Side-chain substitutions in a minibinder against a fungal PH domain-containing protein

The site on this PH domain-containing protein from Leotiomyceta posed a problem of mixed chemistry. Tyrosines, an alanine and a loop methionine lay among glutamines and charged residues, so a binder had to cover nonpolar surface without stranding polar groups away from water. All structures and outcomes described here were computed from models of the interface, not measured.

Target sequence: MSAQQQSLTDWVKQLNHAIFYQPNDEVAINTINEQVDPSLIVKINHSVYSYEQFKAGIQYTRGSGVMTLDSVSEILQWDDTEKRGGAVAHITKFTSKAKMTGNESKKTSVIISTVKWIGGQRKLTELTEVEVE

Starting binder, a helical design of 86 residues: DLNKLLREIMKELMQVMEDFFVAIDNDDDDEEELEEAIRKAKKVFERYVSALDDDGDDEDKEIAKFIYDLFYRDLKEAVRRKKKKR

Co-folded model of the target and the binder:
């Protein structure tokens, strides 16, 4: 059915799966092109990244390693007035494995995603993350 | 096309990284191998930036530098982890 019937949390989970966890690099990049707005600002701990840095960083991360989602839980969801966009807070646990060495790093992240209705669809416009190893 | 150029650079940088890990697995000269990997990566980066200088803008050069910084960080971390295993 239409994207308006999918919960915002489920939409964000699907977005994150397409970008970070599923194996097809072209799908990840196409998802960024289509469902992430170029106004995107990403904040991770003390670092701030633009849309283009995020897009390039995803290409690098997918080339150098594999991310596996170990668990994800919604903390809070807020829908805007028309329930098209809003904000979602998640806590995730994931494992990064370096392709060259097999070395693994287990990480925990709290992520706040801001979603707006732009050009007739949901688009990610902000991503703020606290990530620890 | 910036997307194609980035993929080519990524491919070359991953090859440099792979050669680096093969080399340090085989000997005790980690510092020499790190310097060689950095030198090779700088050549990749310089070729990329030179190609952009003809038709690229400042944002394209900034993104290339960002990728190089991520690569450099990963090499340094790999050496750190190997030292801890010893």
């Amino acid at each position: 059915m239409s994207a308006q019937q999918q919960s915002l949390t489920d939409w964000v989970k699907q977005l994150n799966h397409a970008i970070f966890y599923q194996p097809n690099d072209e799908v990840a990049i196409n998802t960024i092109n289509e469902q992430v707005d170029p106004s995107l600002i990403v904040k991770i701990n003390h670092s701030v990244y633009s849309y283009e840095q995020f897009k390039a960083g995803i290409q690098y991360t997918r080339g150098s390693g594999v991310m596996t989602l170990d668990s994800v839980s919604e903390i809070l969801q807020w829908d805007d007035t028309e329930k098209r966009g809003g904000a979602v807070a998640h806590i995730t646990k994931f494992t990064s494995k370096a392709k060259m060495t097999g070395n693994e790093s287990k990480k925990t992240s709290v992520i706040i995603s801001t979603v707006k209705w732009i050009g007739g669809q949901r688009k990610l416009t902000e991503l703020t993350e606290v990530e620890v190893e | 096309d910036l997307n194609k150029l980035l993929r080519e650079i990524m491919k070359e940088l991953m090859q440099v990284m792979e050669d680096f890990f093969v080399a340090i697995d085989n000997d005790d000269d980690d510092e020499e191998e790190l310097e060689e990997a950095i030198r090779k990566a700088k050549k990749v980066f310089e070729r990329y930036v030179s190609a952009l200088d003809d038709d690229g803008d400042d944002e394209d050069k900034e993104i290339a530098k960002f990728i190089y910084d991520l690569f450099y960080r990963d090499l340094k971390e790999a050496v750190r982890r190997k030292k801890k295993k010893r």

Each mutant was compared with its parent, the best design up to that point. Residues belong to the binder unless assigned to the target.

The first mutant combined M10V in helix 1 with D74M in helix 3. M10 had rested on target Q59 and Y60, while D74 lay against that tyrosine and hydrogen-bonded to it. The pair was computed to be strongly unfavorable, with no reliable binding pose. Valine's shorter reach or the loss of the carboxylate could have been responsible.

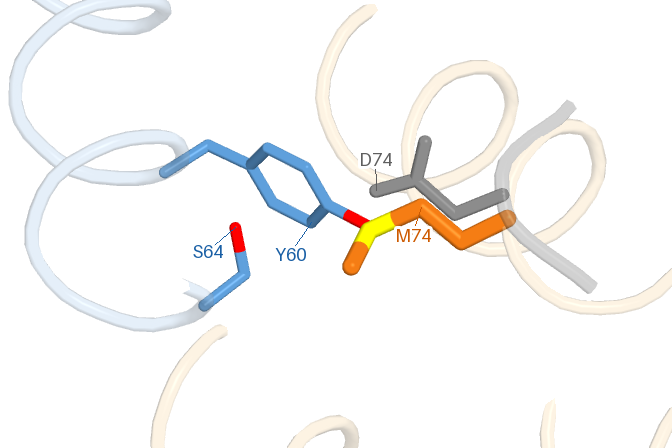
D74M is overlaid on the parent's pose near target Y60 and S64, with the old side chain gray, the new one orange and target residues blue. Here and below, any dashes link polar atoms that lie close in one sampled model; the text follows the consensus of the predictions, so the two can differ.

F66T replaced a helix 3 ring that lay against target Y49 and Q53. Its computed effect was neutral, and it was not kept. Threonine touched both residues and added a hydrogen bond to target Q53, which may have offset the lost aromatic surface.

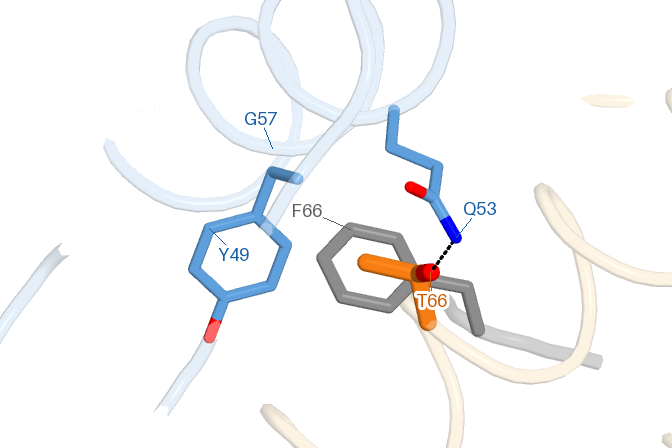
F66T is shown with target Y49, Q53 and G57.

E59Y, F66L and D74E were made together in helix 3. E59 had sat near the like-charged target E52, F66 against target Y49 and Q53, and D74 against target Y60. This set was computed to be highly unfavorable, and the binder could not be placed with confidence. Glutamate preserved the charge at position 74, so length may matter there, although the other substitutions could equally be responsible.

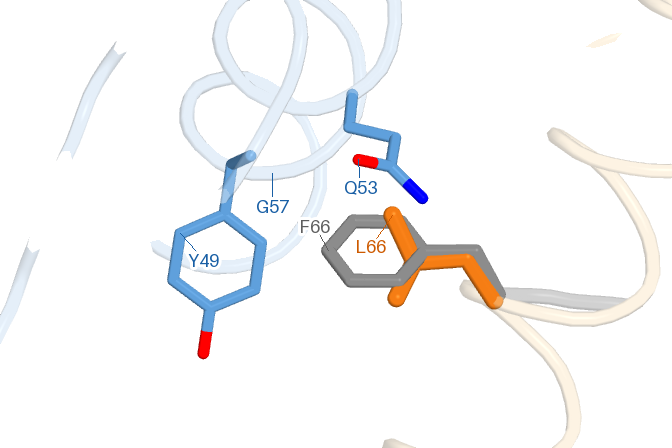
F66L is overlaid on the parent's pose beside target Y49, Q53 and G57.

F71W enlarged a helix 3 aromatic residue that contacted target Y60. It was computed to be favorable and became part of the parent. Tryptophan met the same tyrosine, while M14 lost its contact with target G63. The broader indole probably covered the tyrosine more fully.

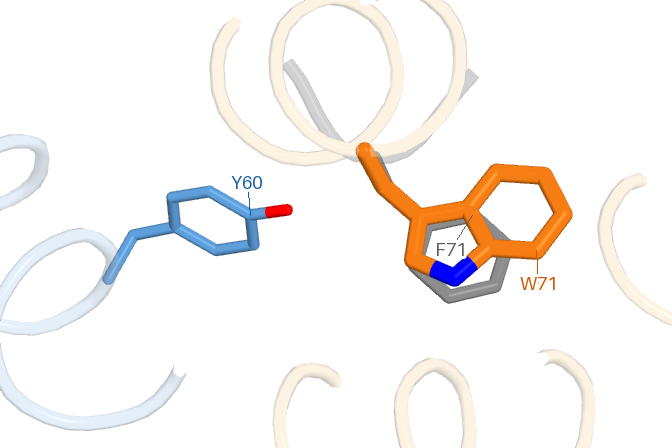
F71W is shown with target Y60.

I67V removed one carbon from a helix 3 side chain resting on target A56 and Y60. The computed result was essentially unchanged, and isoleucine stayed. Valine only grazed the two residues, suggesting some tolerance for looser packing here.

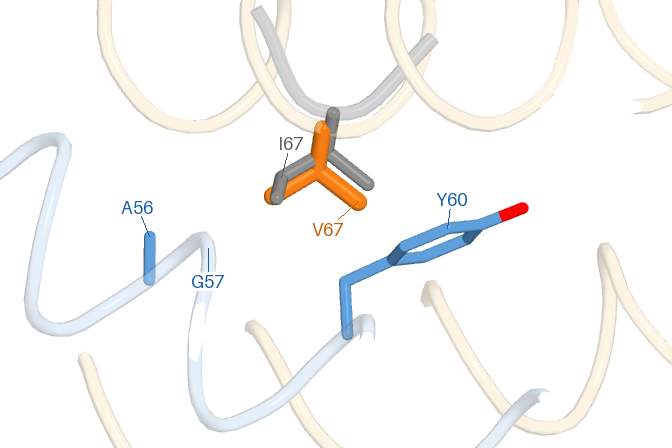
I67V is shown with target A56, G57 and Y60.

M14I was paired with E59D. In helix 1, M14 had lain against target Y60 and S64, whereas E59 only brushed target E52. The mutant was computed to be unfavorable. I14 touched target G63 in place of the former partners, and D59 made no lasting contact. Branching near the backbone may have kept isoleucine from reaching the tyrosine, though its effect was not isolated.

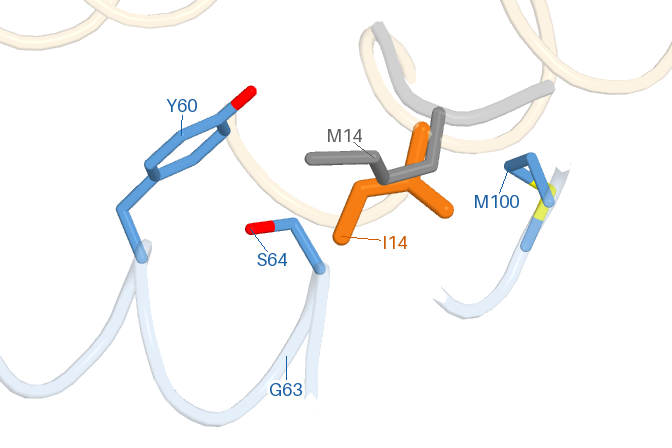
M14I is shown with target Y60, G63, S64 and M100.

Another mutant carried M14L, F21Y and D55A. M14 had contacted target Y60 and S64, F21 in the same helix met target T101, and the loop residue D55 had no stable target partner. The combination was computed to be neutral and was set aside. Leucine kept methionine's partners and added target G63 and M100, Y21 stayed on target T101, and A55 remained unengaged. Elsewhere M10 gained target A56 but I67 lost target Y60, so gains and losses may have cancelled.

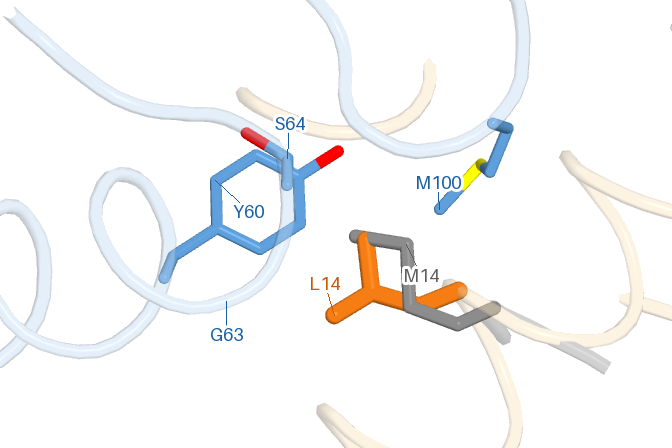
M14L is shown with target Y60, G63, S64 and M100.

E18D, R81Q and K85F came together. E18 in helix 1 had leaned on target M100, and K85 in the terminal loop grazed target N103. R81 in helix 3 lay against target N103, hydrogen-bonded to the backbone of target E104 and formed a salt bridge with target E133. The computed effect was unfavorable. D18 kept its contact, but Q81 only skimmed target N103 and F85 found no steady partner. Losing arginine's polar interactions was one possible cause.

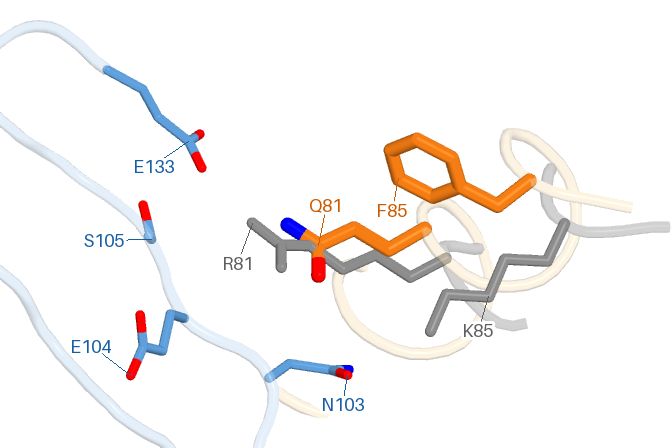
R81Q and K85F are shown with target N103, E104, S105 and E133.

R81Q was then combined with E59Q, replacing the same arginine and the acid that brushed target E52. This mutant was computed to be about level with the parent, which was retained. Q59 still brushed target E52, and Q81 again only skimmed target N103. Unless E59Q compensated, the salt bridge was dispensable, which points toward E18D or K85F in the preceding mutant.

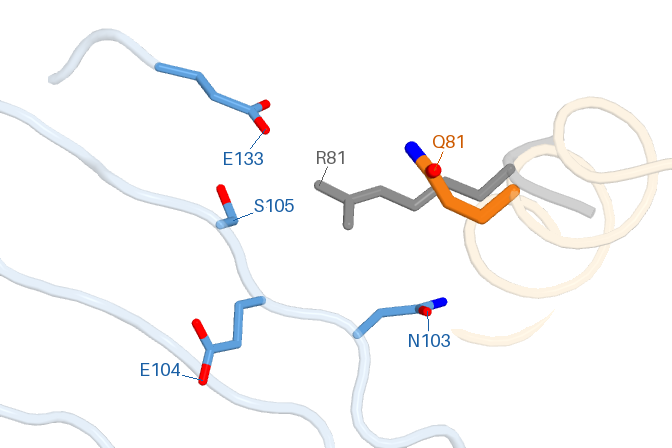
R81Q is shown with target N103, E104, S105 and E133.

N3D, M10I and M14L all lay along helix 1. N3 had lightly touched target K55 and Q59, M10 rested on target Q59 and Y60, and M14 on target Y60 and S64. Together they were computed to be favorable, and all were carried forward. D3 formed a salt bridge with target K55, I10 kept the same partners, and L14 added target G63. The charge pair and less flexible hydrophobic side chains may both have helped, but their shares were not separated.

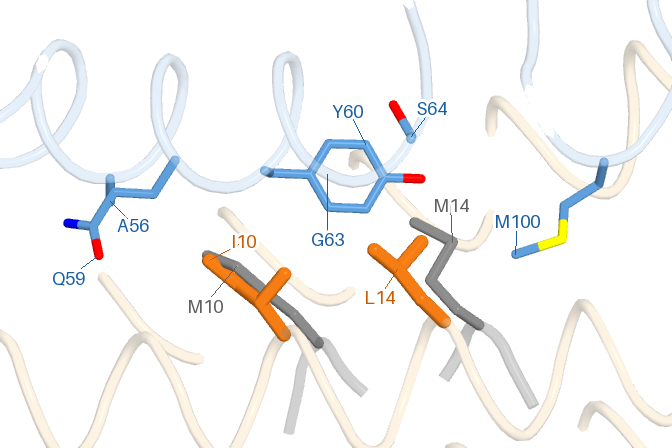
M14L and M10I are shown with target A56, Q59, Y60, G63, S64 and M100.

F21P, E59D and D74T altered the ring on target T101, the acid near target E52 and the hydrogen-bond partner of target Y60. The outcome was computed to be severely unfavorable, and no dependable pose emerged. Proline could have distorted helix 1, and threonine may have been too short to reach the tyrosine.

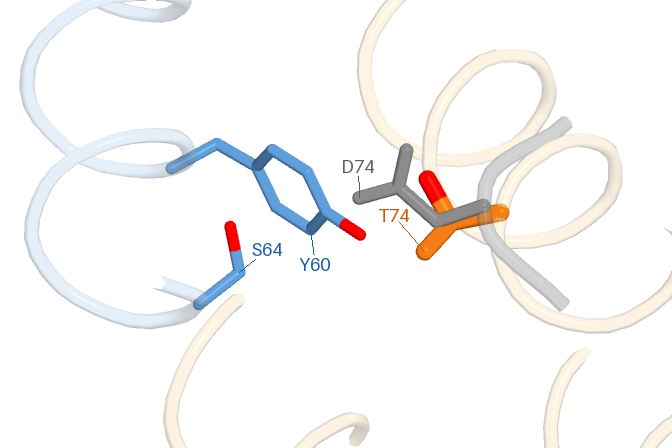
D74T is overlaid on the parent's pose near target Y60 and S64.

F66A was joined with R81L. F66 had covered target Y49 and Q53, and R81 engaged target N103, E104 and E133. Computed to be strongly unfavorable, this mutant also lacked a trustworthy pose. Both positions had tolerated polar replacements, so alanine may have offered too little surface, leucine may have suited its polar surroundings poorly, or the two losses may have compounded.

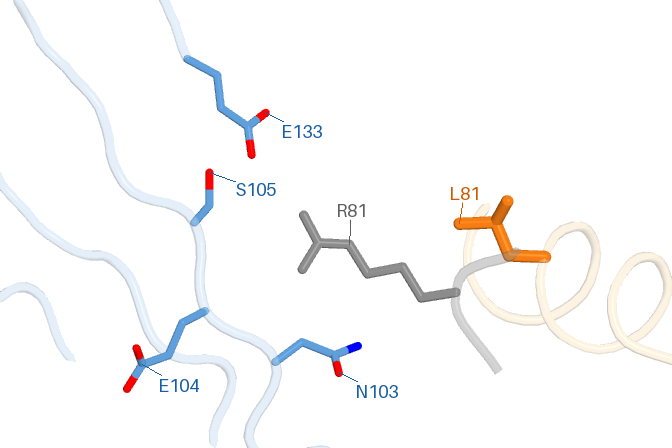
R81L is overlaid on the parent's pose near target N103, E104, S105 and E133.

L6I and R7A changed neighbors in helix 1, where L6 had sat on target A56 and R7 grazed target Q59. The pair was computed to be favorable and entered the parent. I6 reached both target A56 and Q59, while A7 remained marginal. D3 also settled against target K55 and gained a backbone hydrogen bond with target Q59, and L14 reached target M100. The helix may have seated more closely, through either substitution or both.

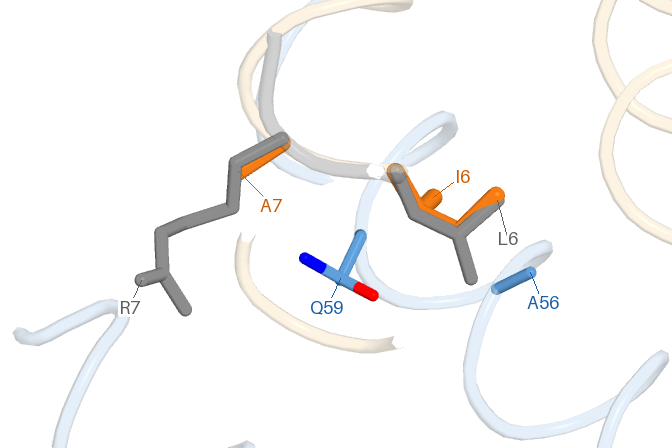
L6I and R7A are shown with target A56 and Q59.

A7E accompanied L70I. A7 had hardly met target Q59, whereas L70 in helix 3 lay against target Y60. Little difference was computed, and neither was kept. Both new residues reproduced the old contacts, consistent with a peripheral position 7 and room for either aliphatic isomer at position 70.

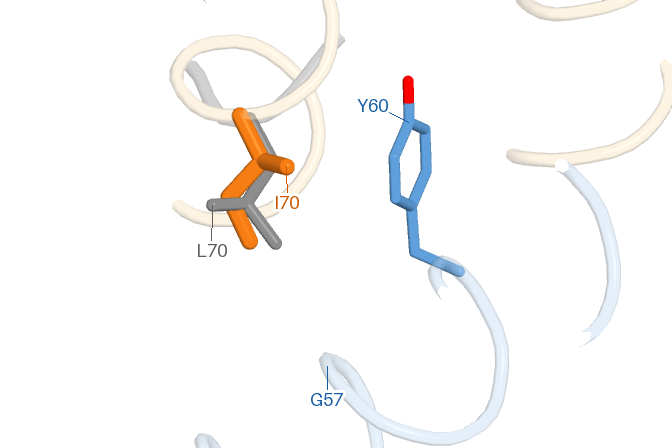
L70I is shown with target G57 and Y60.

I10Y, I67G and D74S each replaced a neighbor of target Y60. I10 had also contacted target Q59, and I67 target A56. The set was computed to be very unfavorable, leaving the binder's placement uncertain. Tyrosine may have crowded the interface, glycine may have left a cavity and weakened helix 3, and serine may have missed aspartate's hydrogen bond.

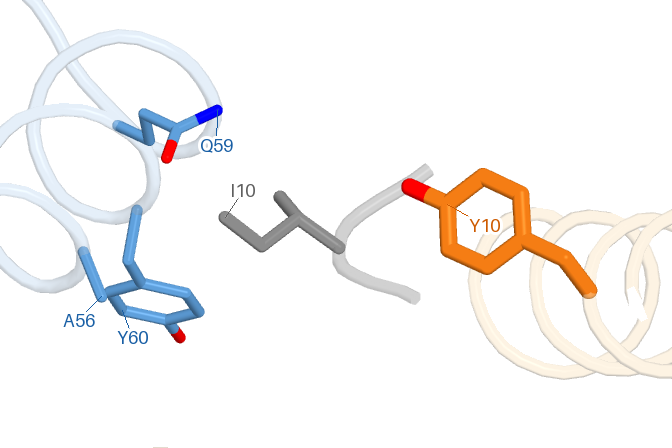
I10Y is overlaid on the parent's pose near target A56, Q59 and Y60.

K11E in helix 1 and K42L in helix 2 were combined with I67V. Neither lysine had a persistent target contact, while I67 rested on target A56 and Y60. The mutant was computed to be neutral, so the parent stood. E11 and L42 stayed unengaged and V67 only grazed target A56, in keeping with the earlier tolerance of valine.

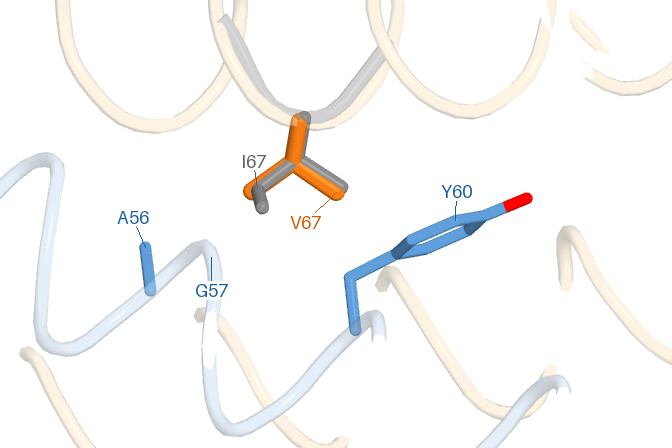
I67V is shown with target A56, G57 and Y60.

The best design carried N3D, L6I, R7A, M10I, M14L and F71W. It was computed to be far more favorable than the start, with a confidently predicted interface.

Final sequence: DLDKLIAEIIKELLQVMEDFFVAIDNDDDDEEELEEAIRKAKKVFERYVSALDDDGDDEDKEIAKFIYDLWYRDLKEAVRRKKKKR

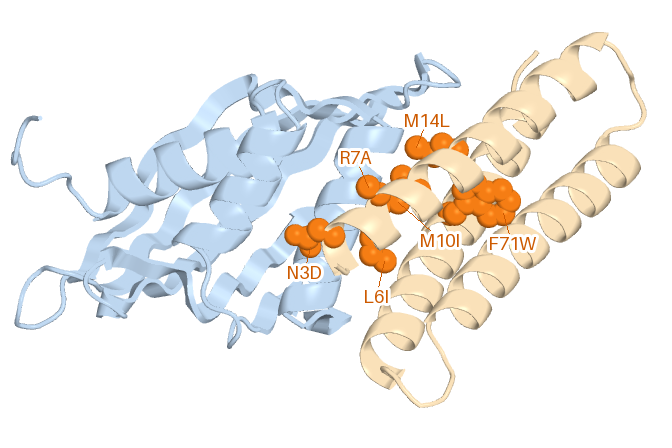
The final complex is shown with the target pale blue, the binder pale orange and side chains that differ from the start as orange spheres.

The predictions favored a binder that surrounded target Y60 with aliphatic side chains at positions 10, 67 and 70, a broad aromatic ring at 71 and a hydrogen-bonding aspartate at 74. Along helix 1 they favored an acid at 3 facing target K55, isoleucines at 6 and 10 against target Q59, and leucine at 14 across target G63, S64 and M100, although these arrived in groups and only F71W was shown to help alone. M17, E18 and F21 covered the target's M100 and T101 loop, while I63 and F66 between them covered target Y49, E52 and Q53.

Threonine at 66, valine at 67, isoleucine at 70 and glutamine at 81 appeared in mutants with no predicted gain or loss. The predictions argued most consistently against replacing D74, since every mutant that did so lost a reliable pose, though each carried other substitutions. With the same caveat, they disfavored proline or glycine within the contacting helices, valine or tyrosine at 10, isoleucine at 14, and alanine at 66 together with leucine at 81.